Mutating a nanobody against a glutamate synthase central-N domain-containing protein from Rhabditida

Target sequence: MMLSYLQVLKRTTYKGWRTKVIDIVYPTQHDSKGLVPALDRICSEACAAALDGYQVIVLSDRRVCRQLVAISPLLALGAVHQCLLKQQLRMKVAFSMIIYG

Starting nanobody, numbered sequentially along the chain: QVQLQESGGGLVQAGGSLRLSCAASGNTSSIYTMGWYRQAPGKEREFVAGIRKKRTVYADSVKGRFTISRDNAKNTVYLQMNSLKPEDTAVYYCAASLKGYNDKYWGQGTQVTVSS

Folding the sequences together gives this model.
């Protein structure tokens, strides 16, 4: 059986821009106690992406649903910015925001 | 085209230390970054540490306790884990990225269990 075109495309990058989408959501059931761990996760994902050579980091709340609540985009951006500065990776990436609501 | 083999996992008492190794084989000249991720039961896999050339990056939860290093001659990456806590209990996966590719190559994983 042949691999689907989508599966093939996921395994390779097209020449050009590499963009990493990071979901800025966390489980609704964690309430206010979920915020700090979610910020730590988001920062770790951003640092890993910068190390891996991604040029653009997109902070997205697209996955918001009954089970997932979004972090404030400005808070997430500020936290990621500071984390990248601390690891001397800030100059390697550009930010973009995708807010669905 | 790249195969990763982890070793060094096991059971250790809280406060103890453990050293993980990940040997890469196959087309290793195309490897761009190597690193470690971990997954605890019921959680998503999370980044732990990564290395590219001389640059190292750590998750905040392990900074100061874990050290990643690389032996290019052996195509091997190490994770020295000190001051281990029960929260560090997870399956640890070695990962490699290839230049220009989004997908990562993953090892099979090695279990680390930290008892209190």
């Amino acid at each position: 059986m042949m691999l689907s075109y989508l599966q093939v495309l996921k395994r390779t990058t097209y020449k050009g821009w590499r963009t990493k989408v990071i979901d800025i959501v966390y489980p609704t059931q964690h309430d206010s106690k979920g915020l700090v761990p979610a910020l730590d996760r988001i920062c770790s994902e951003a640092c890993a992406a910068a190390l891996d050579g991604y040029q653009v980091i997109v902070l997205s709340d697209r996955r918001v649903c009954r089970q997932l609540v979004a972090i404030s985009p400005l808070l997430a951006l500020g936290a990621v910015h500071q984390c990248l500065l601390k690891q001397q990776l800030r100059m390697k990436v550009a930010f973009s925001m995708i807010i669905y609501g | 085209q790249v195969q990763l083999q982890e070793s060094g996992g096991g059971l250790v008492q809280a406060g103890g230390s453990l050293r993980l190794s990940c040997a890469a084989s196959g087309n290793t000249s195309s490897i761009y970054t190597m690193g470690w991720y971990r997954q605890a039961p019921g959680k998503e896999r999370e980044f732990v540490a990564g290395i590219r050339k001389k640059r190292t990056v750590y998750a905040d939860s392990v900074k100061g306790r874990f050290t990643i290093s690389r032996d290019n001659a052996k195509n091997t990456v190490y994770l020295q884990m000190n001051s281990l806590k029960p929260e560090d209990t997870a399956v640890y996966y070695c990962a490699a990225s290839l230049k220009g590719y989004n997908d990562k190559y993953w090892g099979q994983g090695t279990q680390v269990t930290v008892s209190s």

All structures and changes in binding here are predicted by computation, not measured.

1. True or false: mutating the nanobody's Tyr58 to Gln strengthens binding. Prediction: false; binding is essentially unchanged. This CDR2 position makes a backbone hydrogen bond to the target's Gln87 with either side chain. The nanobody's Arg52 gains a hydrogen bond to the backbone of target Leu51, without evident benefit. The starting design remains the template, the best design so far.

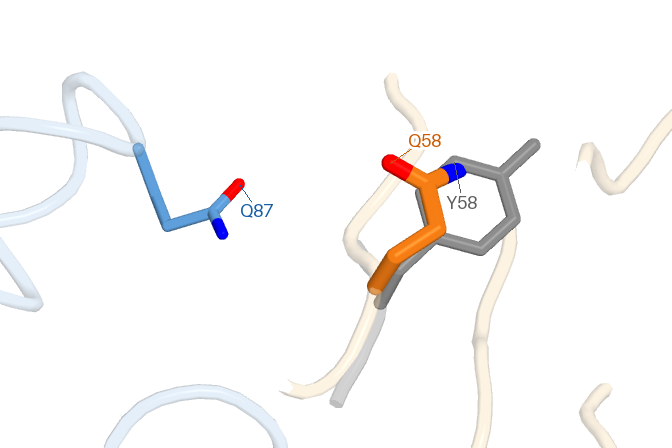
Tyr58 to Gln near target Gln87, with the old side chain gray, the new one orange and target residues blue. In every panel, a dashed line is a polar contact in that particular model; some don't hold up in repeat predictions, and the text doesn't count them.

2. Would Ile51 to Trp with Tyr101 to Asn count as affinity maturation? Prediction: no, the pair erodes affinity. In the template, CDR2's Ile51 only grazes target Leu51, while CDR3's Tyr101 packs against target Thr12 and makes a backbone hydrogen bond to target Arg18. The variant has no reliable pose, so the contacts cannot show which mutation is responsible. Both are dropped.

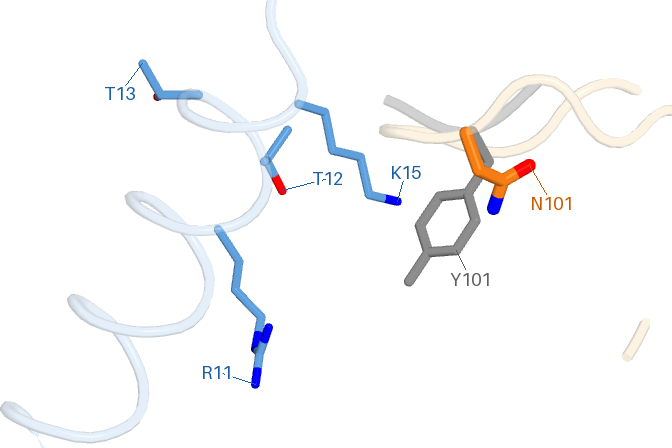
Tyr101 to Asn near target Arg11, Thr12, Thr13 and Lys15.

3. Is the Val57 to Ala variant a downgrade from the template? Prediction: no, an upgrade. In CDR2, Val57 packs against the target's Cys47, Leu51, Gln87 and Leu89; alanine keeps only Leu51. The nanobody's Arg55 loses its packing on both leucines, while Arg52 gains the hydrogen bond to Leu51's backbone. A smaller side chain may let the loop settle more comfortably against the target's helices. This variant becomes the template.

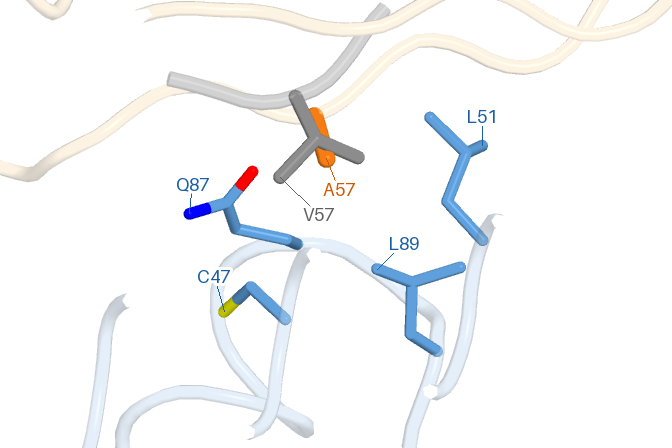
Val57 to Ala near target Cys47, Leu51, Gln87 and Leu89.

4. If we swap Tyr101 to Phe, does the nanobody hold the target any differently? Prediction: not really; it holds as before. The backbone hydrogen bond to target Arg18 survives, and the tyrosine hydroxyl appears dispensable. A salt bridge between framework Asp60 and target Lys86 disappears at no apparent cost. The template stays.

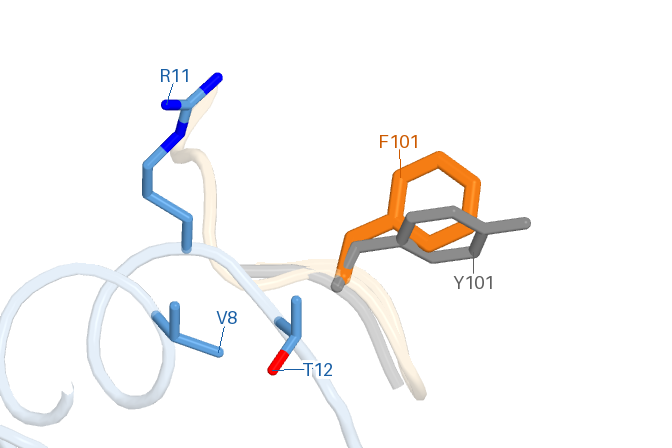
Tyr101 to Phe near target Val8, Arg11 and Thr12.

5. True or false: Thr56 to Ser with Leu98 to Ile strengthens binding. Prediction: false; binding hardly moves. CDR2's Thr56 brushes target Leu51 and Gln87, and serine brushes only Gln87. Position 98 in CDR3 has no lasting target contact with either residue. Asp60 again loses its salt bridge. These conservative, peripheral mutations are not kept.

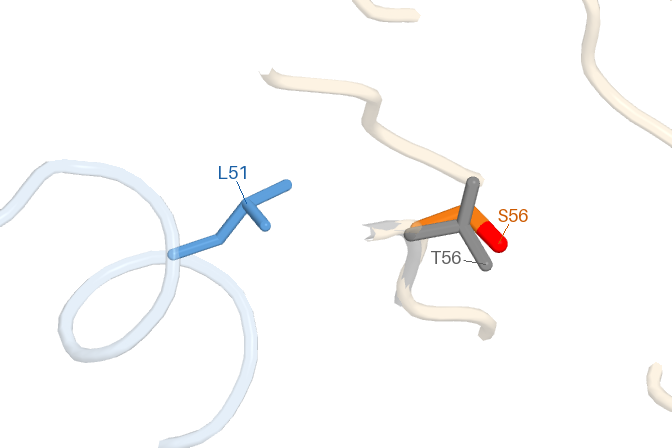
Thr56 to Ser near target Leu51.

6. Does Gly100 to His with Asn102 to Val mature affinity? Prediction: no, it erodes affinity severely. In the template's CDR3, Gly100 lightly touches target Thr13, while Asn102 hydrogen bonds to target Arg18 and Tyr54 and packs against that tyrosine. No dependable pose emerges for the variant. Valine's side chain cannot make hydrogen bonds, and histidine may crowd the loop; either could explain the loss. Neither is carried forward.

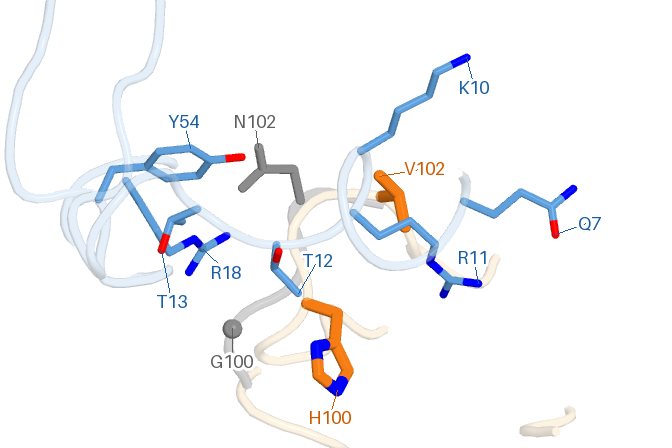
Gly100 to His and Asn102 to Val, laid onto the template's pose near target Thr12, Thr13, Arg18 and Tyr54.

7. Should Thr33 to Met with Arg52 to Tyr be considered a downgrade? Prediction: yes, a large one. CDR1's Thr33 packs against target Leu51 and Asp52 and hydrogen bonds to the aspartate. CDR2's Arg52 packs against Leu51 and bonds to its backbone, though it lies near the target's likewise positive Lys92. The variant cannot be placed with confidence. Losing these polar contacts may outweigh any relief of charge repulsion. The template is unchanged.

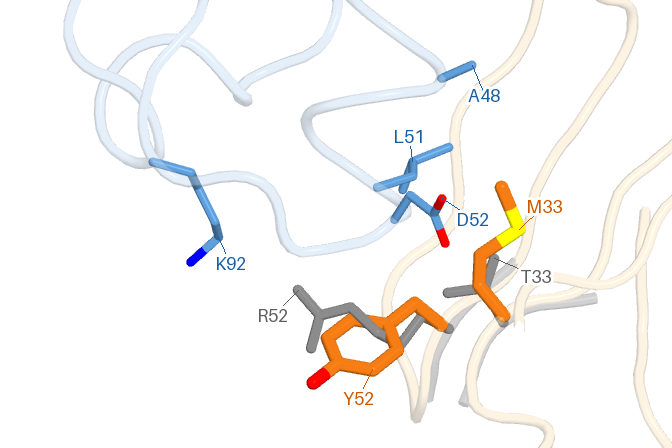
Thr33 to Met and Arg52 to Tyr near target Ala48, Leu51, Asp52 and Lys92.

8. With Tyr101 to Ser and Asn102 to Asp swapped in, does the grip change? Prediction: yes, the nanobody holds on better. Ser101 keeps the backbone hydrogen bond to target Arg18. At 102, the hydrogen bond to Arg18 becomes a salt bridge, while the bond and packing with target Tyr54 persist. Asp60 loses its bridge to Lys86. The new charge pair is a plausible cause of the gain, although neither mutation is tested alone. Both enter the template.

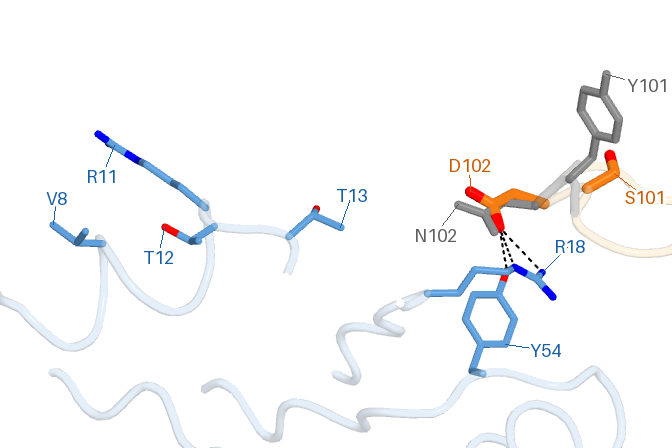
Tyr101 to Ser and Asn102 to Asp near target Arg11, Thr12, Arg18 and Tyr54.

9. True or false: Tyr58 to Arg strengthens binding. Prediction: false; binding stays about level. Arginine makes the same backbone hydrogen bond to target Gln87 as tyrosine and glutamine, suggesting that the side chain matters little here. The template keeps Tyr58.

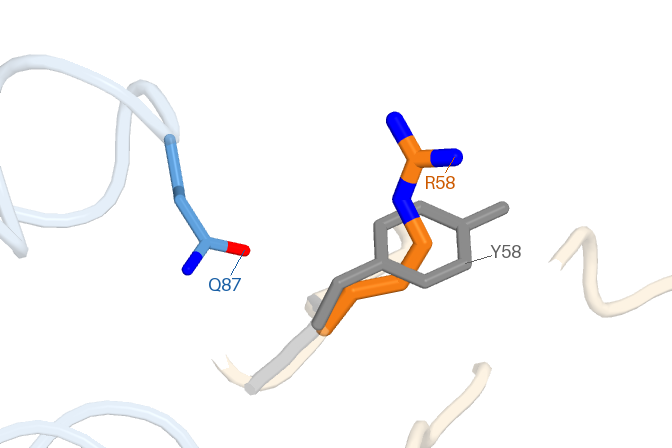
Tyr58 to Arg near target Gln87.

10. Would Ala59 to Ile with Asp102 to Glu be an affinity-maturing change? Prediction: no, affinity falls. In CDR2, Ile59 packs against target Ser44, which alanine only skims, but framework Phe47 loses its own packing there. Asp60 is no longer close to the target's like-charged Asp40. Glu102 retains all of aspartate's contacts with Arg18 and Tyr54. The contacts do not clearly explain the decline, and the pair is dropped.

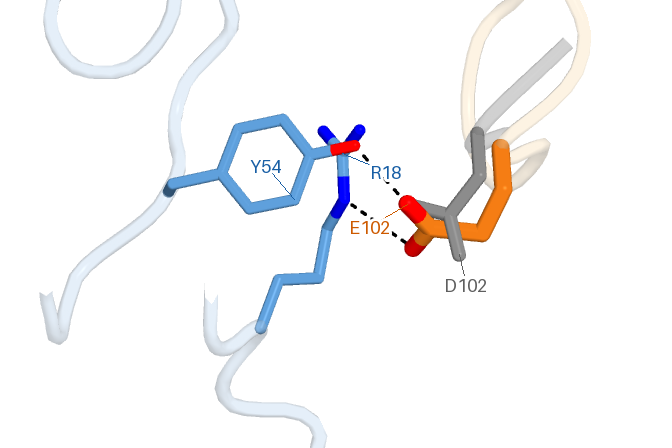
Asp102 to Glu near target Arg18 and Tyr54.

11. Is the Asp102 to Pro variant a step down from the template? Prediction: yes, a downgrade. The salt bridge to target Arg18 and the hydrogen bond and packing with Tyr54 dwindle to glancing contacts. Proline has no charge and restricts the backbone, so this single mutation suggests that the site needs a polar partner, a suitable loop shape, or both. Asp102 stays.

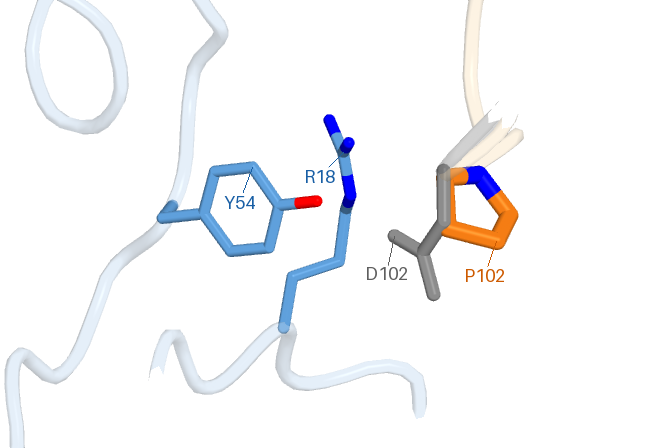
Asp102 to Pro near target Arg18 and Tyr54.

12. If we swap in Arg55 to Asp and Ala57 to Glu, does the nanobody hold on differently? Prediction: yes, it loses much of its hold. The template's Arg55 hydrogen bonds to the backbone of target Gln88 and rests against Lys92 despite their like charges. Ala57 now only skirts target Cys47, Leu51, Gln87 and Leu89. The variant has no trustworthy pose. An acid might seem to suit Lys92, but placing two carboxylates beside a largely nonpolar patch probably costs too much. Neither is kept.

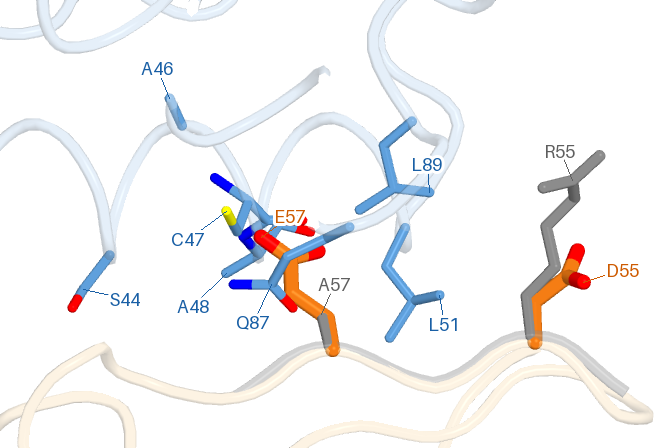
Arg55 to Asp and Ala57 to Glu, laid onto the template's pose near target Cys47, Leu51, Gln87 and Leu89.

13. True or false: Tyr58 to Arg with Asp102 to Tyr strengthens binding. Prediction: false; binding gets much weaker. Without a reliable pose, neither position 58's bond to target Gln87 nor position 102's contacts with Arg18 and Tyr54 can be traced. Arg58 alone is neutral in variant 9, so the likelier cause is Tyr102, a bulky ring unable to form the salt bridge. The template stands.

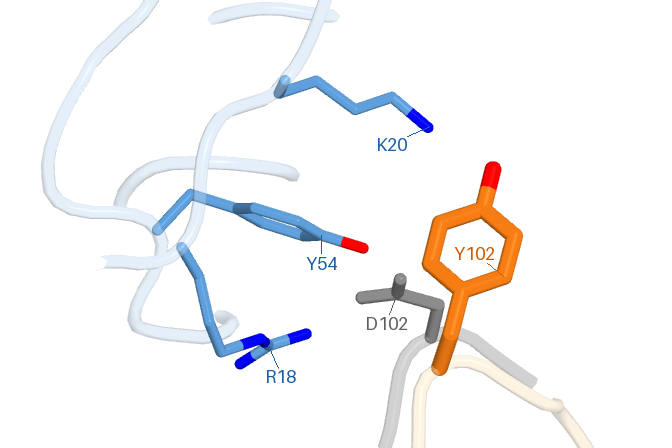
Asp102 to Tyr, laid onto the template's pose near target Arg18, Lys20 and Tyr54.

14. Does Thr33 to Ser with Ser101 to Tyr mature affinity? Prediction: no, affinity stays flat. Ser33 keeps the hydrogen bond to target Asp52 but gives up packing on Leu51, and Tyr101 keeps the backbone bond to Arg18. The nanobody's Tyr32 gains packing on target Gly53, and Ser97 on target Asp52, while Arg52 loses its bond to Leu51's backbone. These shifts may cancel out. The pair is not adopted.

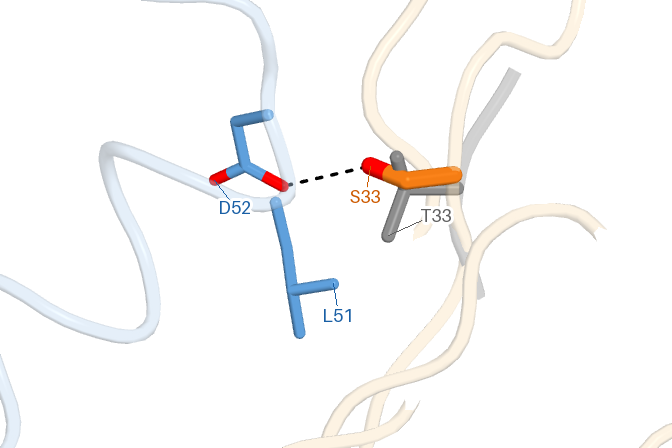
Thr33 to Ser near target Leu51 and Asp52.

15. Would Thr33 to Ser with Arg55 to Gln be a downgrade? Prediction: no, an upgrade. Ser33 behaves as in variant 14, with the same shifts at Tyr32, Ser97 and Arg52. Position 55 trades its contacts with target Gln88 and Lys92 for packing on Leu51 and Leu89 and a hydrogen bond to Gln87's backbone. Neutral glutamine also removes a positive charge beside Lys92. That makes Gln55 the likelier contributor, though it is not tested alone. Both mutations join the template.

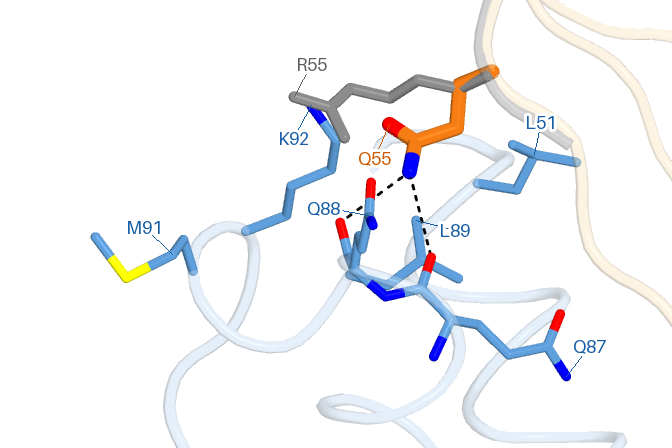
Arg55 to Gln near target Leu51, Gln87, Gln88, Leu89 and Lys92.

16. With Tyr32 to Glu and Asp102 to Thr swapped in, is the hold any different? Prediction: yes, it is far weaker. CDR1's Tyr32 packs against target Asp52 and Gly53, whereas glutamate just brushes Leu51 and the like-charged Asp52. Thr102 loses the Arg18 salt bridge and scarcely reaches Tyr54. Gln55 loses its bond to Gln87, and Arg52 lies near Lys92 again. Ala57 gains packing on Leu51, evidently too little to offset these losses. Both mutations are dropped.

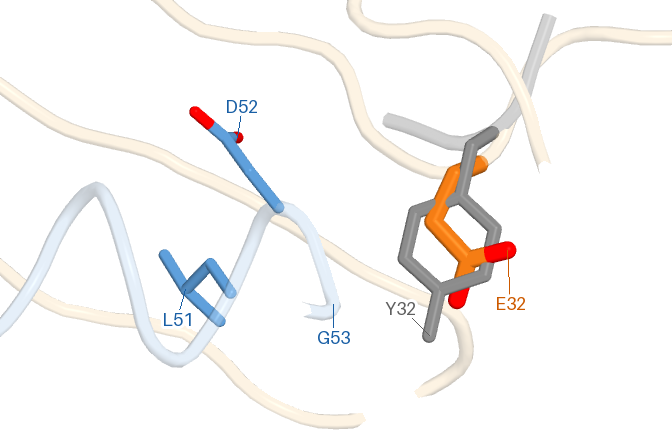
Tyr32 to Glu near target Leu51, Asp52 and Gly53.

The best design overall is variant 15, which carries Thr33 to Ser, Arg55 to Gln, Val57 to Ala, Tyr101 to Ser and Asn102 to Asp. It has a confidently modelled interface and is predicted to bind far better than the starting nanobody.

Final sequence: QVQLQESGGGLVQAGGSLRLSCAASGNTSSIYSMGWYRQAPGKEREFVAGIRKKQTAYADSVKGRFTISRDNAKNTVYLQMNSLKPEDTAVYYCAASLKGSDDKYWGQGTQVTVSS

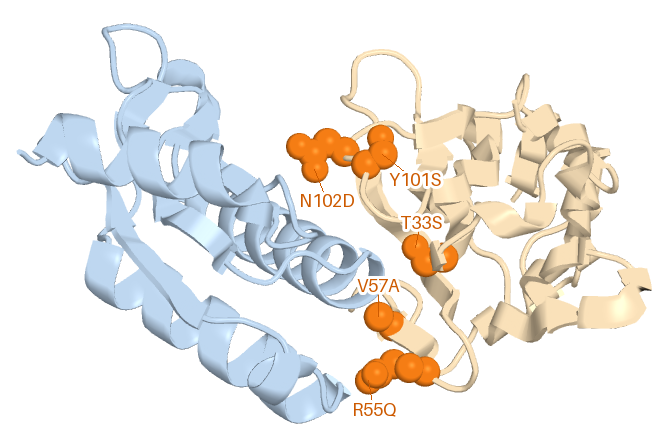
The final complex, with the target pale blue, the nanobody pale orange and the side chains that differ from the start as orange spheres.

Against this target, the predictions favor three groups of contacts. The target's Arg18 and Tyr54 suit a short acid at nanobody position 102. The target's helical Asp52 suits a small hydroxyl-bearing residue at 33, supported by Tyr32's ring, Ser97's hydrogen bond and Lys104's salt bridge. The patch around target Leu51, Gln87 and Leu89 suits a small residue at 57 and a neutral polar one at 55, with Arg52 packing on Leu51. Framework Phe47 adds packing against target Ser44 and Ala48.

Positions 58 and 101 bond through their backbones and accept several side chains. The predictions disfavor proline at 102 and, on the less direct evidence of paired mutations, other replacements for Asp102, acids at 32, 55 and 57, and bulky substitutions at 33, 51, 52, 59 and 100.